# Side-chain swaps in a minibinder against a Bacillales 5'(3')-deoxyribonucleotidase

The target is a 5'(3')-deoxyribonucleotidase from Bacillales, an enzyme that removes phosphate from deoxyribonucleotides. The site comprises an exposed strand, an adjoining hydrophobic patch and a rim of polar and charged residues.

Target sequence: MKRIAIDMDEVMADFTKKHLALFNADYNEAITLEDLQGKKLRDLRPHLVDEIREYLKDPTYFRDLDVMKDAQEVIKELSESFEIYIATAAMHFPSSFTAKYEWLQEHFPFLDDQHFVFCGDKSVIKADYLIDDNVYQLERFTGEGILFTAPHNIHEDRFIRVNSWANVRDYFLK

Starting minibinder, 79 residues: GYYTDDAAYYEEAEKDAIVKLFEDKGVRYAAEEVEGEDDDGKPLYAFTIAAPTNNPALLKELGERLIAIYEEFEALENN

Here is the predicted structure of the unmutated complex.
Amino acid sequence: MKRIAIDMDEVMADFTKKHLALFNADYNEAITLEDLQGKKLRDLRPHLVDEIREYLKDPTYFRDLDVMKDAQEVIKELSESFEIYIATAAMHFPSSFTAKYEWLQEHFPFLDDQHFVFCGDKSVIKADYLIDDNVYQLERFTGEGILFTAPHNIHEDRFIRVNSWANVRDYFLK
Amino acid sequence: GYYTDDAAYYEEAEKDAIVKLFEDKGVRYAAEEVEGEDDDGKPLYAFTIAAPTNNPALLKELGERLIAIYEEFEALENN
Repeated sequence: MKRIAIDMDEVMADFTKKHLALFNADYNEAITLEDLQGKKLRDLRPHLVDEIREYLKDPTYFRDLDVMKDAQEVIKELSESFEIYIATAAMHFPSSFTAKYEWLQEHFPFLDDQHFVFCGDKSVIKADYLIDDNVYQLERFTGEGILFTAPHNIHEDRFIRVNSWANVRDYFLK
Repeated sequence: GYYTDDAAYYEEAEKDAIVKLFEDKGVRYAAEEVEGEDDDGKPLYAFTIAAPTNNPALLKELGERLIAIYEEFEALENN
């Protein structure tokens, strides 16, 4: 059975929705998704890079992210034909370990939690496919990398791109 | 540790402290030398761990212990 590694943030969990809303509220800003096209928040506000990082040290920051549209349904369908691994760059902020685990259990209770991988560099993961929004991680992956669309990666053209979980379904199950 | 936006890397001494933590707690992990080097020309390492999901108390402890290691090595760099 082939293995699919799936990233959490910006693939399964809507990180940008919380991150942008909180930043705008805290700094009285009105940054939009359009402003983030091809950019990250720290690119638009480089003088606040340390403050933006401090959000991610909150042990509860990742606990209440919204689930991406159709992610639960499609990942469940994929799990019937593929071995599913969740790979998340949690080593950056180890305070997030519990929040990320509990979030996965709440929203994806059908997944095998022995296949949850916390990492900092996904190049060592032995899977046939990686679905990720992070271009750096896809560049280093030895299997087939699949780019999940996010604001910061909109101009990337080196990888197979999926814009939604519906597209992921079409790619793997048709 | 040494962080980019996209990844986390560790110099050898910090990597060794993290390895000892993982060995002491029975965490399944890999530590791999990566291409590139720190500002001093020393090799950098990256980690992959299987989450110890059958033990919520351990998962919380690992988070706390890693933060303590990161802070210790950050303090050494500032002295």

Initially, the binder's fourth strand pairs with the target's backbone from Phe116 to Gly120, and its second helix covers target Met91, Pro94 and Phe97. Binder Asp5 and Asp6 form salt bridges with target Arg42 and Lys40, respectively.

All structures and outcomes here reflect how a prediction sees the interface, and none is a laboratory measurement. Each trial makes one swap in the template, the best design so far.

## Leucine in place of Gly36

With leucine in place of Gly36, in the binder's third strand, the modelled interface improves. Glycine has no stable partner, whereas leucine grazes target Tyr136 and Arg140. Binder Tyr10 also gains contact with target Met91, and binder Ala51 with target Tyr101. Since its own contact is light, leucine may act partly by stiffening the strand. This variant becomes the template.

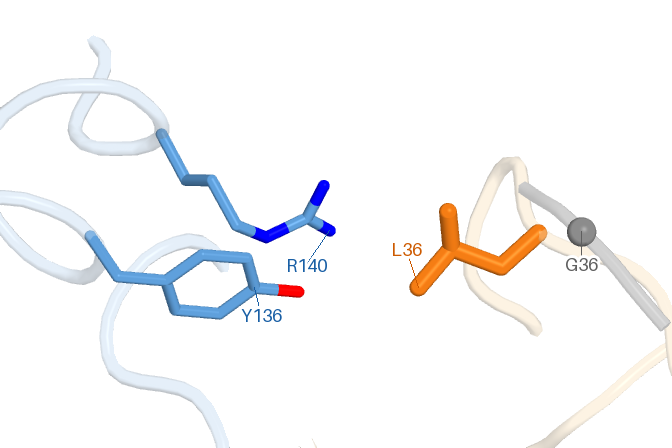
Leucine (orange) in place of binder Gly36 (gray), with target Tyr136 and Arg140 (blue). In every panel, a dashed line is a polar contact in that particular model; the discussion ignores those that don't recur across predictions.

## Tryptophan in place of Phe47

Tryptophan in place of Phe47 leaves the modelled interface essentially unchanged, and the template stands. This fourth-strand phenylalanine rests against target Met91, while the larger indole finds no lasting contact. Gains elsewhere, including a hydrogen bond from binder Thr48 to the backbone of target Asp121, may offset the loss.

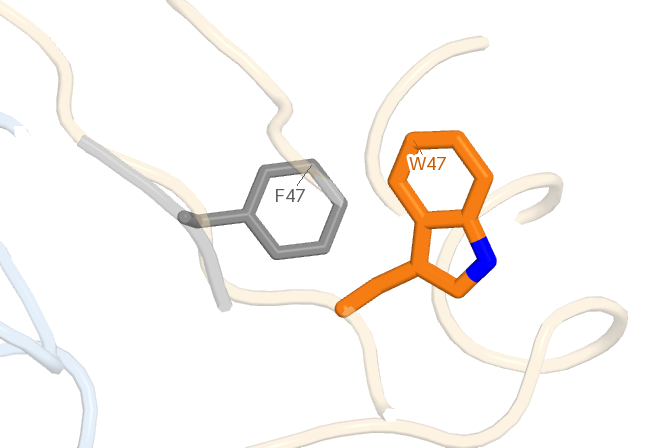
Tryptophan in place of binder Phe47, with the old binder laid onto the new pose and no target residue near enough to draw.

## Isoleucine in place of Asp5

The modelled interface deteriorates sharply with isoleucine in place of Asp5. In the template this loop aspartate only brushes target Arg42, yet the variant cannot be placed reliably on the target. The carboxylate may supply an attraction to the basic rim that a hydrocarbon cannot.

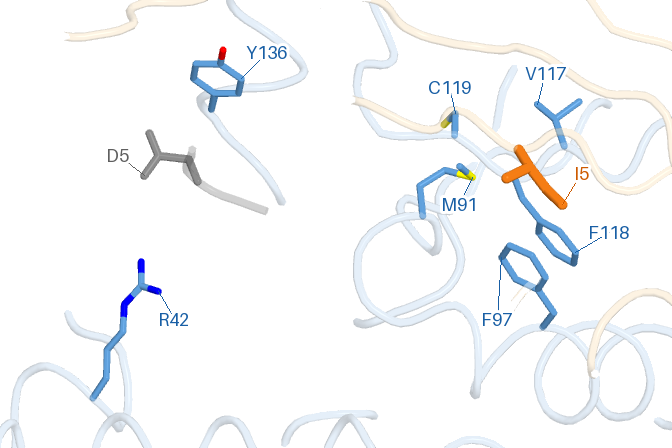
Isoleucine in place of binder Asp5, laid onto the earlier pose, with target residues including Arg42, Met91 and Tyr136.

## Aspartate in place of Pro52

Aspartate in place of Pro52 makes the modelled interface deteriorate severely. The proline ends the binder's fourth strand, just reaching target Tyr101, and the variant's position is uncertain. So faint a contact explains little; the cost may lie in losing proline's backbone restraint or in adding a charge.

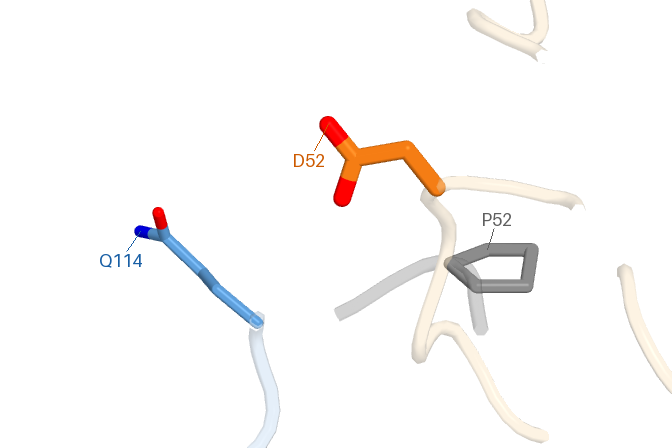
Aspartate in place of binder Pro52, laid onto the earlier pose, with target Gln114.

## Leucine in place of Ala51

With leucine in place of Ala51, the modelled interface deteriorates markedly. This fourth-strand alanine nestles among target Tyr101, Phe116 and Phe118, forming a backbone hydrogen bond with Phe116. Leucine touches target Phe97 and Phe118 but loses that bond, suggesting that its branched shape disturbs the strand pairing.

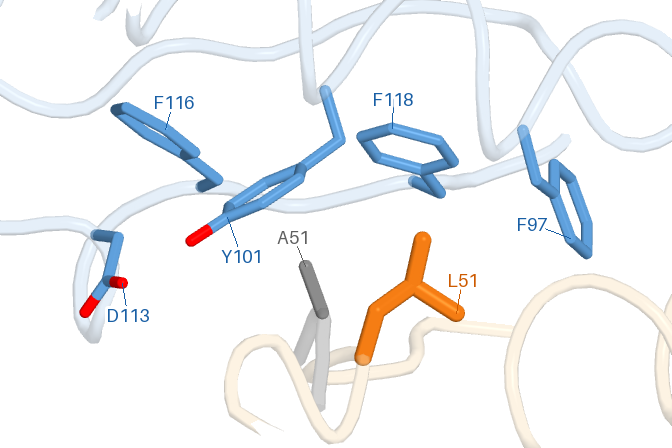
Leucine in place of binder Ala51, with target Phe97, Tyr101, Phe116 and Phe118.

## Glycine in place of Lys60

The modelled interface improves with glycine in place of Lys60, in the binder's second helix. Lysine scarcely reaches target Thr98, whereas glycine hydrogen-bonds to it through the backbone. Binder Pro56 also meets target Tyr101, although binder Ala51 loses some packing. Removing the long side chain may let the helix approach more closely. The swap is carried forward.

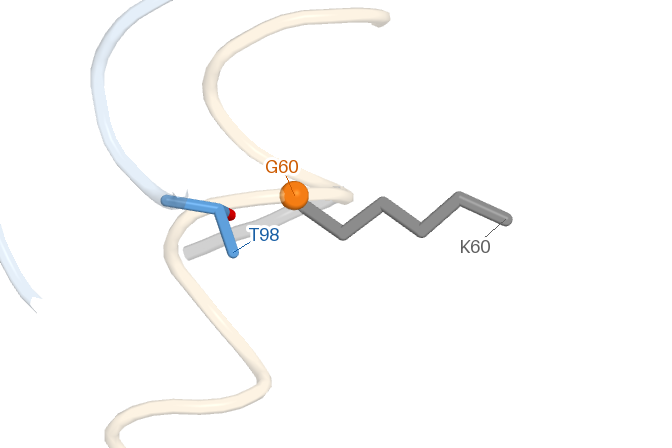
Glycine in place of binder Lys60, with target Thr98.

## Valine in place of Ile49

Valine in place of Ile49 makes little difference to the modelled interface and is not kept. One carbon smaller, valine gives up isoleucine's side-chain contacts with target Phe97 and Phe118 but retains the backbone hydrogen bond to Phe118. In this template, strand pairing seems to matter more here than bulk.

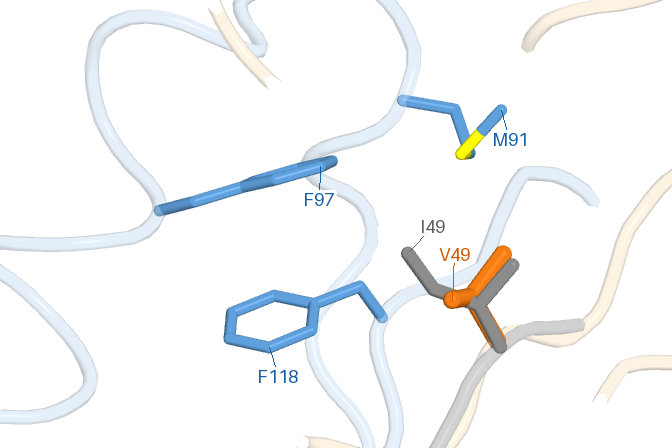
Valine in place of binder Ile49, with target Met91, Phe97 and Phe118.

## Phenylalanine in place of Ala51

When the binder carries phenylalanine in place of Ala51, the modelled interface improves. Alanine touches target Tyr101 and pairs with the backbone of target Phe116. Phenylalanine instead lies against target Met91, Phe97 and Phe118 and pairs with Phe118, suggesting a shifted strand register. Binder Thr48 gains a hydrogen bond to the backbone of target Asp121, and binder Ile49 takes over from Phe47 against target Met91. A flat ring plausibly suits this cluster of aromatic and sulfur-bearing side chains. The variant is the new template.

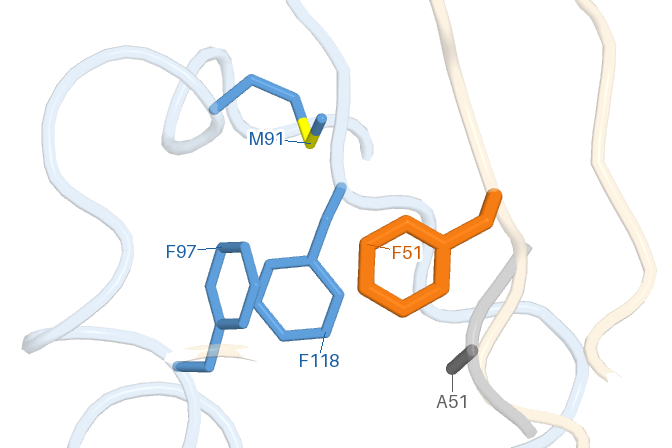
Phenylalanine in place of binder Ala51, the old binder laid onto the new pose, with target Met91, Phe97 and Phe118.

## Leucine in place of Phe51

Leucine in place of Phe51 causes the modelled interface to deteriorate steeply. Of the ring's partners, leucine keeps only target Phe118; the backbone hydrogen bond disappears and the binder shifts. Because leucine fares far worse than both alanine and phenylalanine, shape probably counts for more than size or hydrophobicity alone.

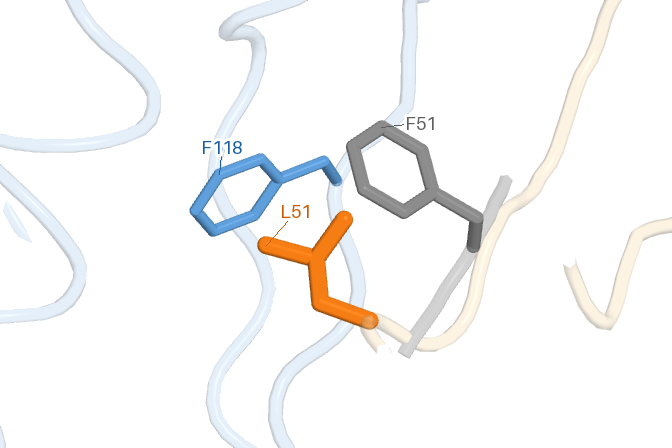
Leucine in place of binder Phe51, the old binder laid onto the new pose, with target Phe118.

## Serine in place of Val34

The modelled interface deteriorates greatly with serine in place of Val34. From the third strand, valine lightly touches target Asp121, Ser123, Val124 and Arg140, while serine holds none of them steadily. Binder Thr48 also parts from target Asp121, and binder Ala50 from target Cys119. Valine's branched, strand-favoring side chain may brace the sheet against the target.

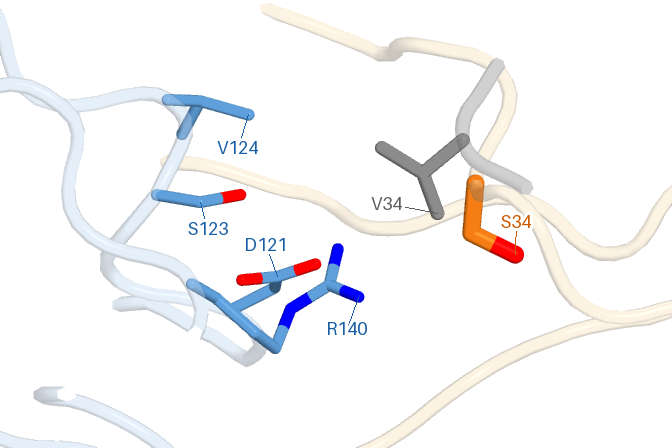
Serine in place of binder Val34, with target Asp121, Ser123, Val124 and Arg140.

## Phenylalanine in place of Glu32

With phenylalanine in place of Glu32, the modelled interface holds steady, so the template keeps glutamate. Both side chains lean on target Val124 from the third strand, which suggests that this contact needs neither a charge nor a ring.

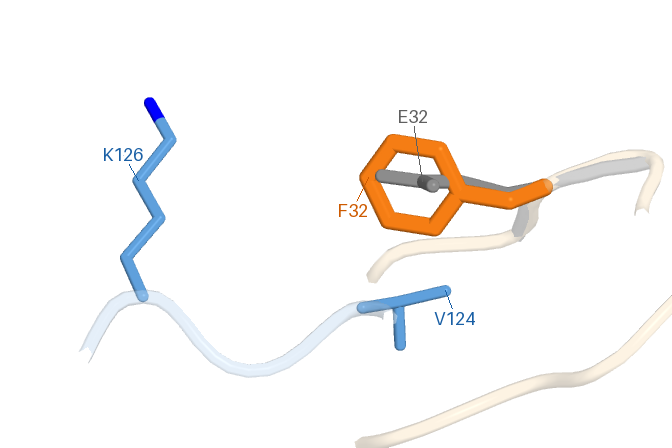
Phenylalanine in place of binder Glu32, with target Val124 and Lys126.

## Alanine in place of Val34

Given alanine in place of Val34, the modelled interface deteriorates sharply. Of valine's light contacts, only that with target Arg140 survives. The binder moves, and its fourth strand loses the same contacts with target Asp121 and Cys119 as with serine. Alanine is nonpolar, so missing branched bulk is the likelier common cause.

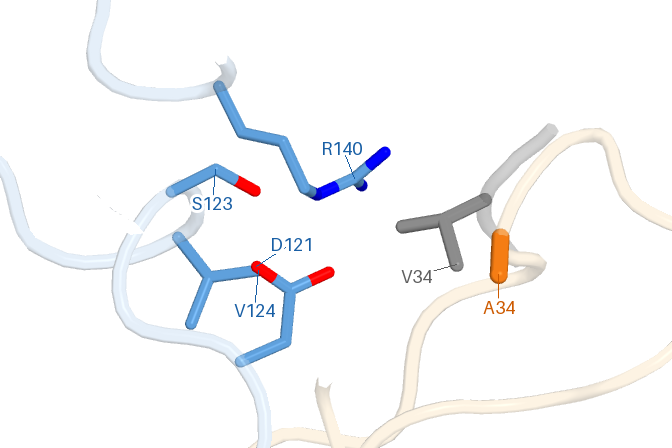
Alanine in place of binder Val34, with target Asp121, Ser123, Val124 and Arg140.

## Lysine in place of Leu66

Lysine in place of Leu66 makes the modelled interface deteriorate drastically. Leucine projects from the second helix onto target Met91, Pro94 and Phe97, and with lysine no dependable arrangement of the complex emerges. Burying a charge in this nonpolar patch is probably too costly.

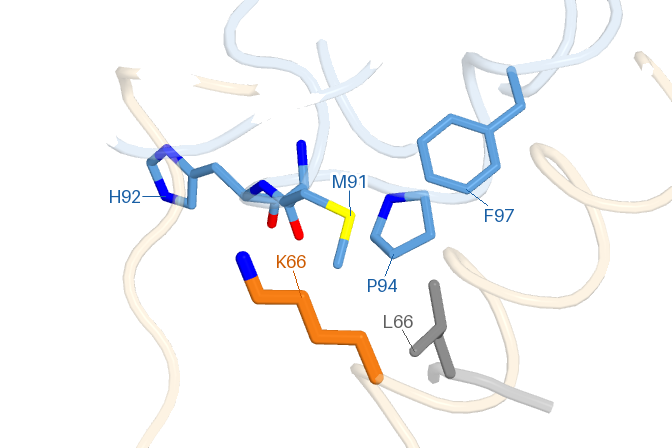
Lysine in place of binder Leu66, laid onto the earlier pose, with target Met91, His92, Pro94 and Phe97.

## Alanine in place of Leu59

The modelled interface deteriorates heavily with alanine in place of Leu59, on the same helix. Leucine spans target Phe97, Tyr101 and Phe118, whereas alanine reaches only Phe97. Fourth-strand contacts with target Cys119 and Asp121 are also lost, so leucine may both fill the aromatic patch and steady the adjacent strand.

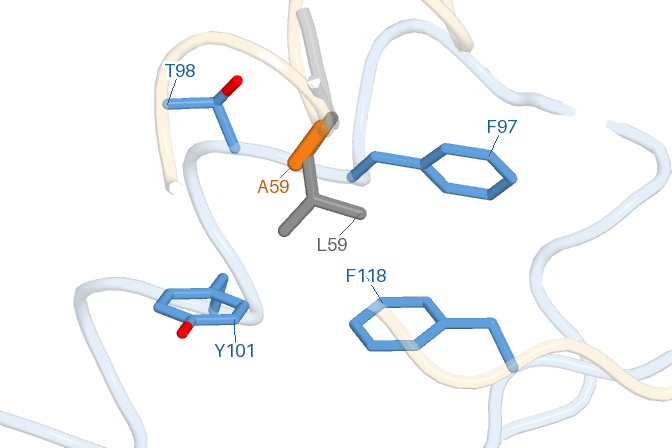
Alanine in place of binder Leu59, with target Phe97, Thr98, Tyr101 and Phe118.

## Lysine in place of Ala8

Lysine in place of Ala8, in the binder's second strand, leaves the modelled interface much as it was and is not retained. Either residue contacts target Met91 and His92. Lysine's hydrocarbon stem may stand in for the methyl group while its charge stays in water.

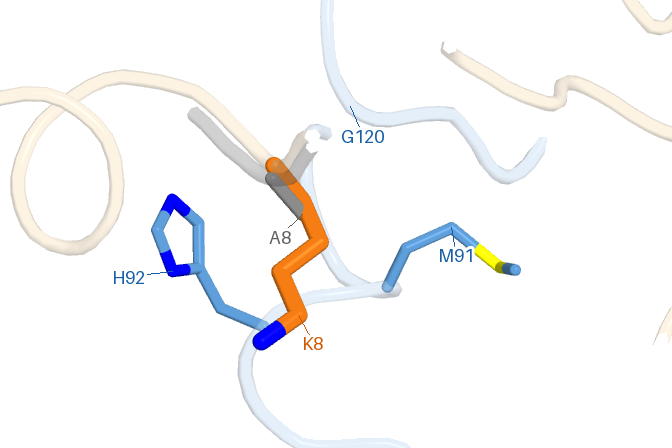
Lysine in place of binder Ala8, with target Met91, His92 and Gly120.

## Leu36, Phe51 and Gly60 together

The best design overall carries leucine in place of Gly36, phenylalanine in place of Ala51 and glycine in place of Lys60. Its modelled interface improves greatly on that of the start and is predicted with confidence.

Final sequence: GYYTDDAAYYEEAEKDAIVKLFEDKGVRYAAEEVELEDDDGKPLYAFTIAFPTNNPALLGELGERLIAIYEEFEALENN

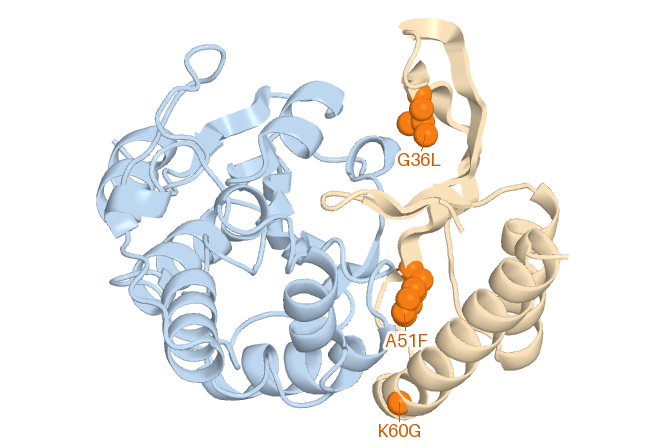
The final complex, with the target pale blue, the binder pale orange and the swapped positions 36, 51 and 60 as orange spheres.

The predictions favor a binder that pairs a strand with the target and covers the hydrophobic surface of target Met91, Pro94, Phe97, Tyr101 and Phe118. On the binder, this means an aromatic ring at position 51 and leucine-sized nonpolar side chains at 59 and 66. Around that core they favor valine at 34, leucine at 36, proline at 52 and glycine at 60. At the rim, binder Asp5 forms salt bridges with target Arg42 and Arg53, and binder Asp6, never varied, forms one with target Lys40.

Binder positions 8, 32, 47 and 49 each tolerate the one swap tried, though 47 and 49 are tested only alongside Ala51. The predictions disfavor leucine at 51, smaller side chains at 34 or 59, aspartate at 52, lysine at 66 and a hydrophobic replacement for Asp5. Even lightly contacting binder residues, such as Val34 and Pro52, can be costly to replace.